# Side-chain preferences of a minibinder for holo-[acyl-carrier-protein] synthase

The target was holo-[acyl-carrier-protein] synthase from Streptococcus uberis: MIIGHGIDLQEISAVEKAYKRQPRFAQKVLTQKEFDIFEAYKGKRQISYLAGRWSAKEAFAKAMGTGIGNLSFQDIEVLSDEKGKPFINRSPFTGKAWISISHSGDFVQSSVILEEEK

The starting design was a 68-residue minibinder: SGNAAEAFMLFVDIGLESEDEARRTGDKSKLERGMERFMEIARREARDPRVLQKAKIWASMMFAFYSQ

Folding the sequences together gives this model.
């Protein structure tokens, strides 16, 4: 049963400006595993990765609504599988969380569907 | 829209500054007041209700992060 859906559209250039002015922003948003991947990227790809993970966490929060209360950026971890497909590796949601992330021009869009297995 | 980008930049600036002060002073209310100020500005300046929705989520997640 689907119990939540969230979508987010994020301007990549806004994330770039924020990161350049306040580099600590990345560490506040990203888990350690995500941050290690972020640091391995360079240039535009690095910024697109950060913007994608930010957008993903916003979409997850929208899908949860008021369900969990104390939902932190660090409670959500979005990794990629061997084919490069994003998945939610860790979250406070106990059911199945589905995610899609798409980049186009100066925008990234994330969609999260929360499904209760029972 | 530039309004969404402006709100995001403001959130990052106020959030990090307020968190730094809260940690430096041991006074959690510094972050609370910073996020309240951010929300006051966002409510006043937002022209798109979607921007206000995002701002509410951002402030909530900043509180949750600090409280851990």
């Amino acid at each position: 049963m689907i119990i939540g859906h969230g979508i987010d559209l994020q301007e990549i250039s806004a994330v770039e400006k924020a990161y350049k002015r306040q580099p600590r922003f990345a560490q506040k948003v990203l888990t350690q595993k995500e941050f290690d991947i972020f640091e391995a990227y360079k240039g535009k790809r690095q910024i697109s990765y950060l913007a994608g993970r930010w957008s993903a966490k916003e979409a997850f929060a929208k899908a949860m609504g008021t369900g969990i209360g104390n939902l932190s950026f660090q409670d959500i971890e979005v990794l990629s599988d061997e084919k490069g497909k994003p998945f939610i590796n860790r979250s406070p949601f106990t059911g199945k969380a589905w995610i899609s992330i798409s980049h186009s021009g100066d925008f990234v869009q994330s969609s999260v569907i929360l499904e209760e297995e029972k | 829209s530039g309004n969404a980008a402006e709100a995001f930049m403001l959130f990052v600036d106020i959030g990090l500054e307020s968190e730094d002060e809260a940690r430096r002073t041991g006074d959690k209310s510094k972050l609370e007041r910073g996020m309240e100020r951010f929300m006051e500005i966002a409510r006043r300046e937002a022209r798109d209700p979607r921007v206000l929705q995002k701002a509410k989520i951002w402030a909530s997640m900043m509180f949750a992060f600090y409280s851990q």

The binder's first helix lay against a target surface combining nonpolar residues (Ala14, Val15, Ala18, Phe25, Trp54) with basic ones (Lys17, Arg21, Arg24, Lys28). Its third helix reached the target's acidic Asp8 and Glu58 and the region from Leu71 to Phe73.

All structures and binding outcomes were computer predictions, not measurements. Each design was made from, and compared with, the best one so far, termed the parent sequence.

## 1. Phe11 to Leu and Lys54 to Ala

With Phe11 to Leu and Lys54 to Ala, predicted binding fell sharply. Binder Phe11 had rested on target Trp54, while binder Lys54 had formed salt bridges with target Asp8 and Glu58 and a hydrogen bond to the Leu9 backbone. The variant could not be placed reliably, and neither replacement could be blamed alone.

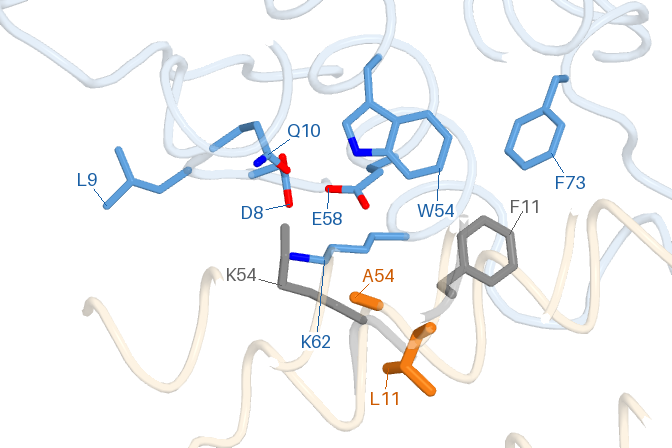
Lys54 to Ala and Phe11 to Leu overlaid on the parent's pose, with old side chains gray, new ones orange and target residues, including Asp8, Trp54 and Glu58, blue. In every panel, a dashed line is a polar contact in that particular model; a bond that most other predictions lack is treated as absent in the text.

## 2. Phe65 to Met

Put simply, Phe65 to Met was predicted to make the binder stick more tightly. Phenylalanine had touched target Lys28, whereas methionine also reached Phe73 and Gln74, perhaps because a flexible chain followed this surface better than a rigid ring. This design became the parent sequence.

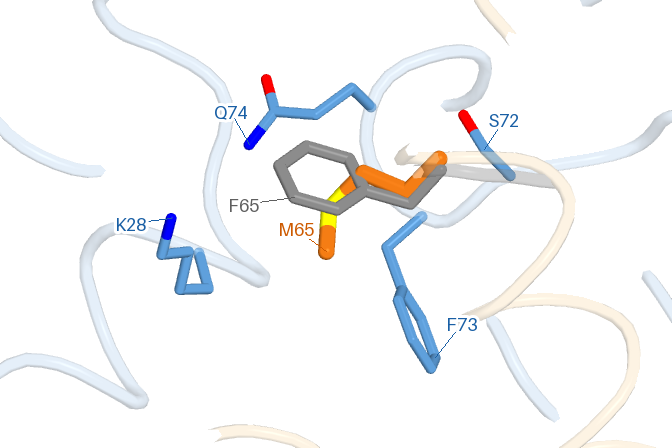
Phe65 to Met beside target Lys28, Phe73 and Gln74.

## 3. Gln68 to Glu

In the modelled complex, Gln68 to Glu was affinity-neutral. The binder's terminal glutamine had only grazed target Asn70, and glutamate found no lasting partner, so little seemed at stake. The replacement was not kept.

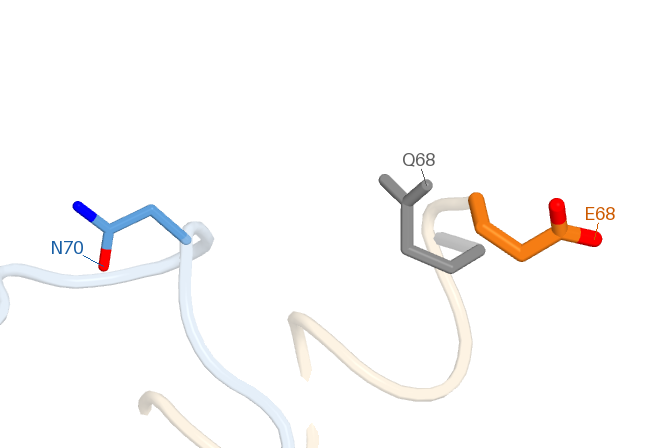
Gln68 to Glu near target Asn70.

## 4. Arg23 to Tyr and Lys54 to Tyr

The form carrying Arg23 to Tyr and Lys54 to Tyr was predicted to grip far less tightly. The replacements removed positive charges near target Lys28 and Lys62, but also the salt bridges to Asp8 and Glu58, and no dependable bound arrangement emerged. Loss of binder Lys54, shared with design 1, was a plausible cause, though never tested alone.

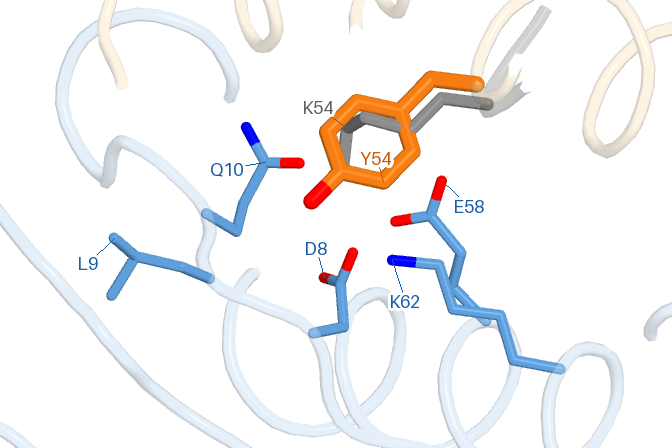
Lys54 to Tyr overlaid on the parent's pose near target Asp8, Glu58 and Lys62.

## 5. Leu16 to Phe and Met65 to Gln

Against the parent sequence, Leu16 to Phe with Met65 to Gln gave far stronger predicted binding. Binder Phe16 kept leucine's contacts with target Gln22, Arg24 and Phe25 and added Lys28. Binder Gln65 hydrogen-bonded to the backbone of target Lys28, Phe73 and Gln74, residues that methionine had merely lain against.

An amide can both donate and accept hydrogen bonds, which probably suited this backbone, while the ring offered more packing surface. The contributions were not separated, and both replacements were carried forward.

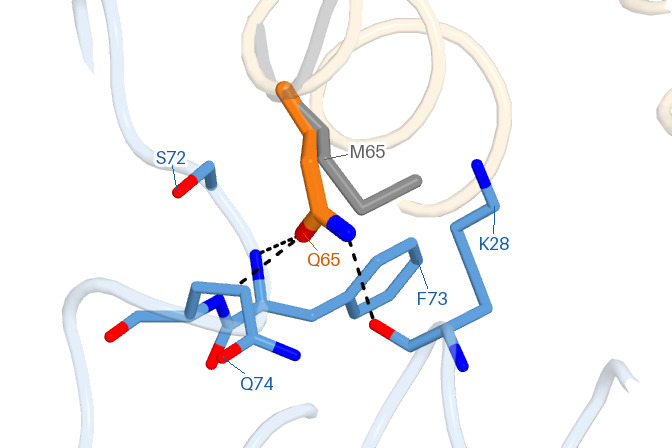
Met65 to Gln among target Lys28, Ser72, Phe73 and Gln74.

## 6. Asp13 to Asn

For Asp13 to Asn, predicted binding stayed flat. A salt bridge with target Arg21 became a hydrogen bond, suggesting that a neutral polar partner sufficed. The parent sequence retained Asp13.

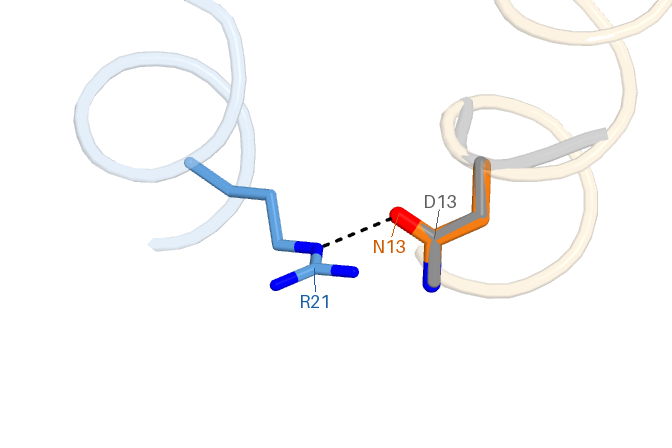
Asp13 to Asn beside target Arg21.

## 7. Phe11 to Asp

Phe11 to Asp was predicted to make the binder stick much less tightly. In this parent, the ring had only brushed target Trp54 and Phe73, and aspartate made no stable contact, so direct interactions explained little. A charge here may have disturbed the binder's own packing; binder Lys54 also lost its salt bridge to target Glu58.

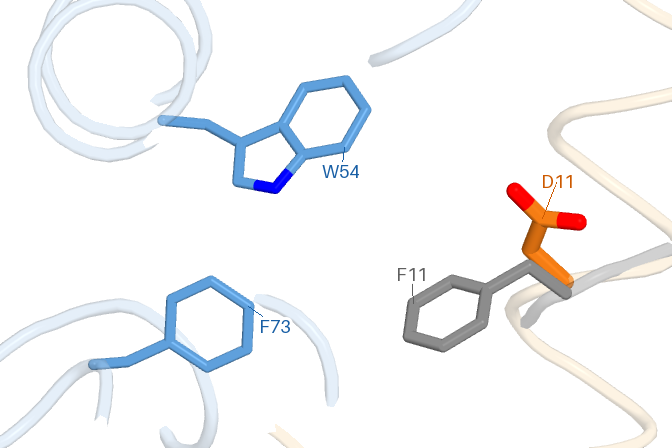
Phe11 to Asp near target Trp54 and Phe73.

## 8. Trp58 to Arg

In the computed complex, Trp58 to Arg reduced affinity. Tryptophan had lain against target Trp54 and Glu58 and hydrogen-bonded to the latter. Arginine still touched Trp54, formed a salt bridge with Glu58 and hydrogen-bonded to target Gln10, but these polar gains apparently could not replace the broad indole ring.

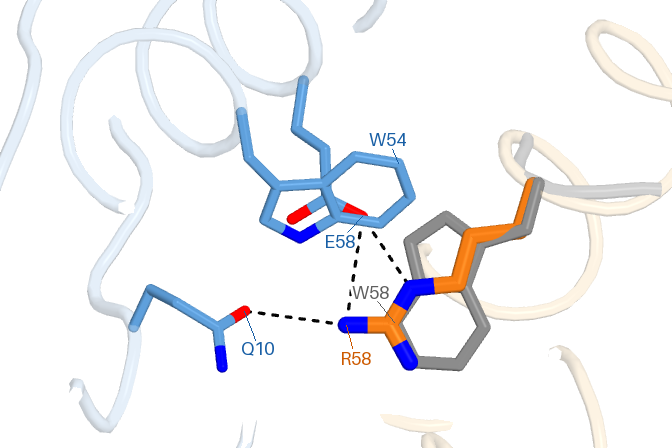
Trp58 to Arg beside target Gln10, Trp54 and Glu58.

## 9. Met61 to Tyr and Gln68 to Asn

The binder with Met61 to Tyr and Gln68 to Asn was expected to grip less tightly. Tyrosine kept methionine's contacts with target Leu71, Ser72 and Phe73, added Ala61 and Ile76, and hydrogen-bonded to the Lys57 backbone. The shorter binder Asn68 held the target's Asn70 backbone but lost the hydrogen bonds that glutamine by then made to Ser72 and Asp75. Either crowding by the ring or those lost bonds could have been responsible.

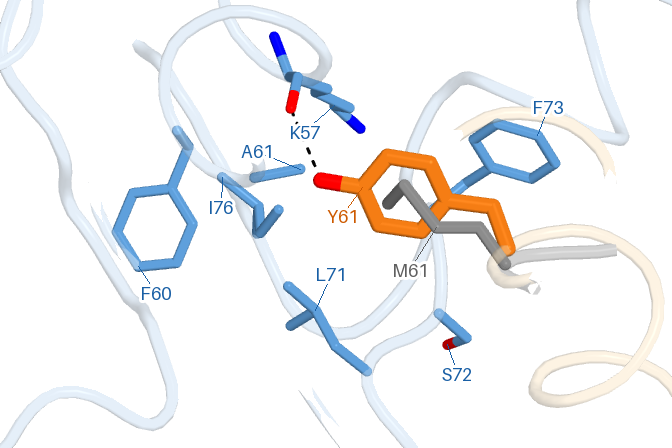
Met61 to Tyr among target Lys57, Ala61, Leu71, Phe73 and Ile76.

## 10. Gln65 to Arg

Relative to the parent sequence, Gln65 to Arg gave weaker predicted binding. Arginine touched target Gln74 but made none of glutamine's backbone hydrogen bonds, and binder Gln68 lost its bonds to target Ser72 and Asp75. The longer, charged side chain probably fitted poorly where the amide had sat.

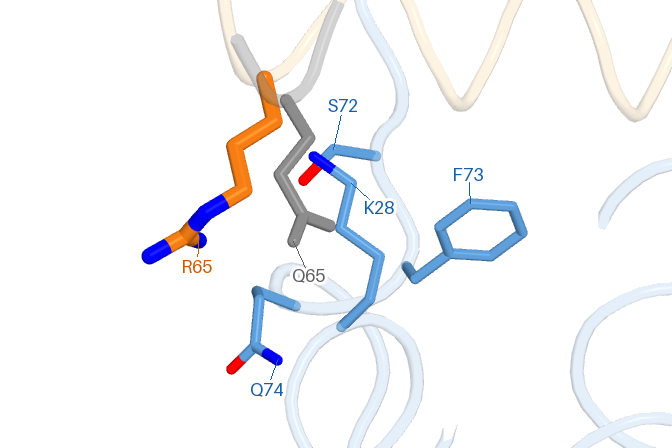
Gln65 to Arg near target Lys28, Ser72, Phe73 and Gln74.

## 11. Phe16 to Trp

With Phe16 to Trp, predicted binding went down. The larger ring stayed on target Phe25 and Lys28 but exchanged Gln22 and Arg24 for Val29 and Phe73. Contacts were gained and lost elsewhere too, with binder Met9 leaving target Arg21, so the added bulk may have shifted the binder's seating.

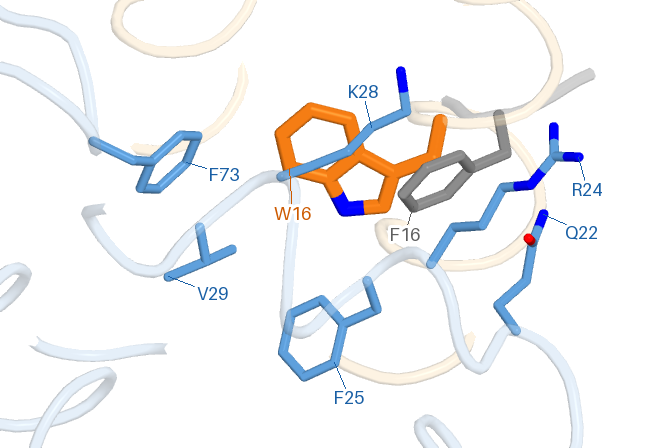
Phe16 to Trp among target Gln22, Arg24, Phe25, Lys28, Val29 and Phe73.

## 12. Met9 to Glu

In short, Met9 to Glu was predicted to make the binder stick far less tightly. Methionine had spanned target Lys17, Ala18 and Arg21, whereas glutamate touched only Lys17 and formed no salt bridge. Despite its positive charge, this patch seemed to favor nonpolar contact with the alanine and the hydrocarbon stems of the basic residues.

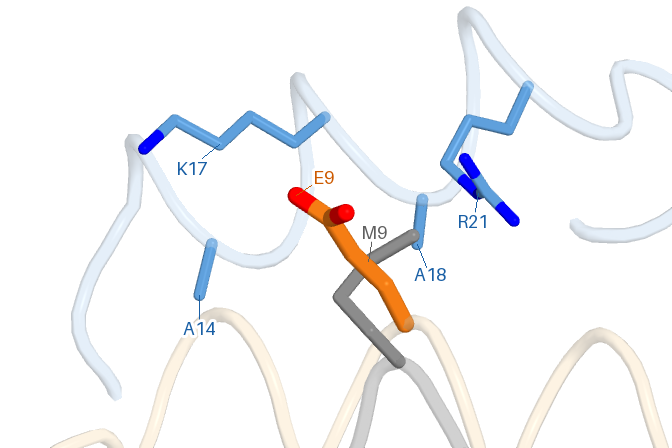
Met9 to Glu beside target Lys17, Ala18 and Arg21.

## 13. Met9 to Trp

In the modelled complex, Met9 to Trp greatly reduced affinity. Tryptophan reached target Lys17 and Arg21 but, like glutamate, missed Ala18, and binder Trp58 lost its hold on target Glu58. Hydrophobicity alone appeared insufficient without methionine's slender shape.

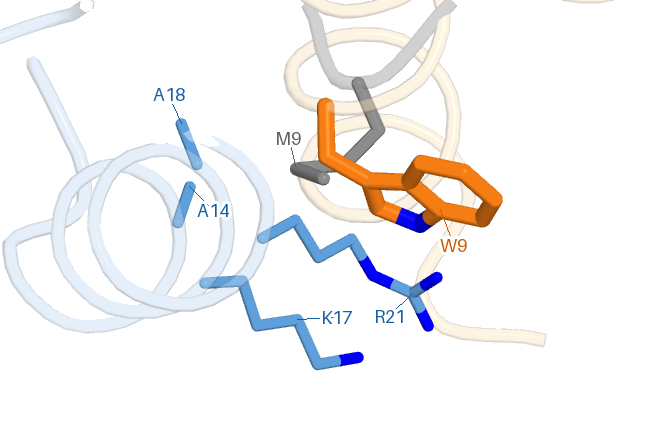
Met9 to Trp beside target Lys17, Ala18 and Arg21.

## 14. Phe8 to Leu and Met62 to Asp

The form bearing Phe8 to Leu and Met62 to Asp had a looser predicted grip. Leucine kept phenylalanine's contacts with target Ala14, Val15, Ala18, Phe25 and Trp54. At binder position 62, packing against target Lys28 gave way to a hydrogen bond with Ser72. This design alone could not distinguish the two effects.

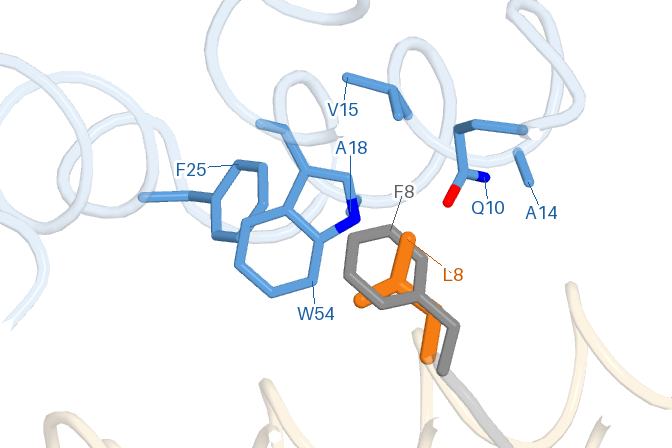
Phe8 to Leu among target Ala14, Val15, Ala18, Phe25 and Trp54.

## 15. Phe8 to Leu

Compared with the parent sequence, Phe8 to Leu alone gave stronger predicted binding and was carried forward. Leucine touched the same target residues as phenylalanine, and binder Gln53 gained contact with target Lys62. The contacts offered little explanation, although leucine may have fitted the nonpolar patch more comfortably. The result implicated Met62 to Asp in the decline of design 14.

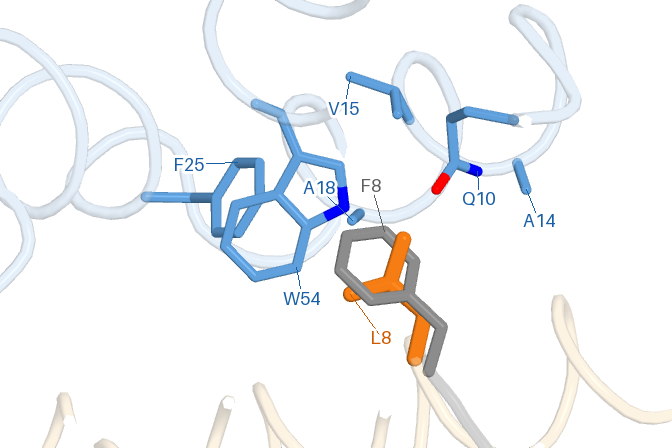
Phe8 to Leu with target Gln10, Ala14, Val15, Ala18, Phe25 and Trp54.

## 16. Leu8 to Arg and Val12 to Met

For Leu8 to Arg with Val12 to Met, predicted binding dropped steeply. Arginine hydrogen-bonded to target Gln10 but lost Ala14, Val15 and Phe25, while methionine preserved valine's contacts with target Ala18, Gln22 and Phe25. Binder Gln65 also lost its bonds to the backbone of target Phe73 and Gln74. A charge on the nonpolar patch was the likelier cause, though neither replacement was isolated.

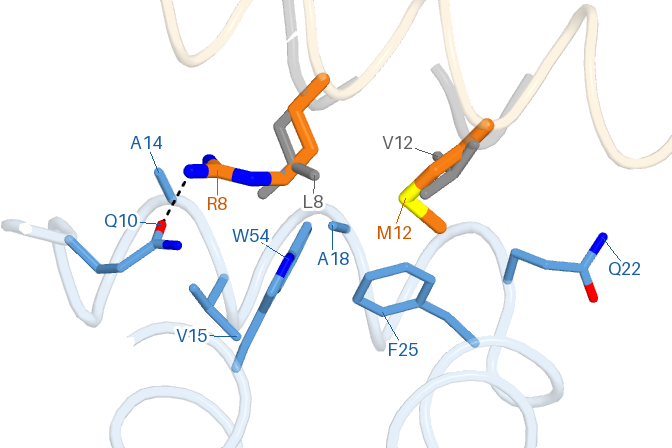
Leu8 to Arg and Val12 to Met near target Gln10, Ala18, Gln22, Phe25 and Trp54.

## 17. Asp20 to Glu and Gln53 to Asp

With Asp20 to Glu and Gln53 to Asp, the binder was expected to stick about as before. Glutamate preserved the salt bridge to target Arg24, and binder Asp53 gave up glutamine's contact with target Lys62 at no evident net cost. Neither replacement was kept.

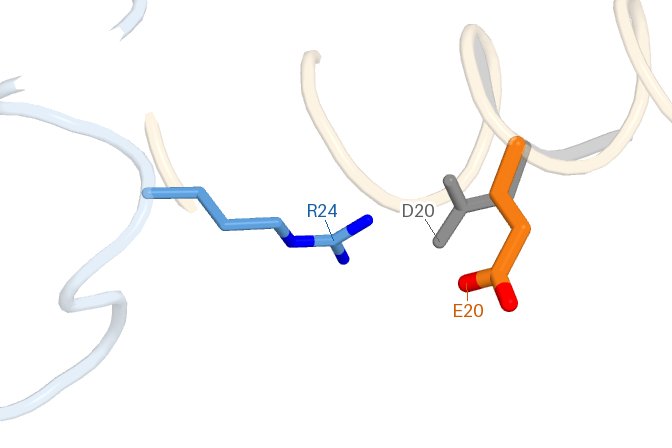
Asp20 to Glu beside target Arg24.

## The best design and the target's preferences

Design 15 was the best overall, with far stronger predicted binding than the start and a confidently modelled interface. It differed from the start by Phe8 to Leu, Leu16 to Phe and Phe65 to Gln.

Its sequence was: SGNAAEALMLFVDIGFESEDEARRTGDKSKLERGMERFMEIARREARDPRVLQKAKIWASMMFAQYSQ

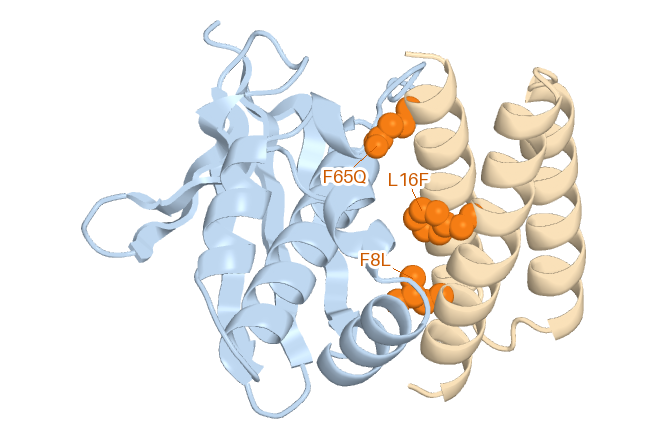
The final complex, with the target pale blue, the binder pale orange and side chains that differ from the start as orange spheres.

On the binder's first helix, the predictions favored nonpolar side chains of suitable size: Leu8, Met9 and Val12 around target Ala18, and Phe16 against target Phe25. Binder Phe11 appeared worth keeping despite its scant contact. Acidic binder residues at 13, 19 and 20 paired with target Arg21, Lys28 and Arg24, although asparagine served about as well at 13.

On the third helix, they favored binder Lys54 facing target Asp8 and Glu58, binder Trp58 against target Trp54, and methionines at 61 and 62. Glutamines at binder positions 65 and 68 supplied hydrogen bonds around target Ser72 to Asp75. Support for binder Lys54, Met61 and the bonds of Gln68 came only from paired replacements.

The predictions argued against the charged residues tried at binder positions 9, 11, 58, 62, 65 and probably 8, and against tryptophan at 9 or 16. Close fit appeared to count for more than added bulk or a nearby opposite charge.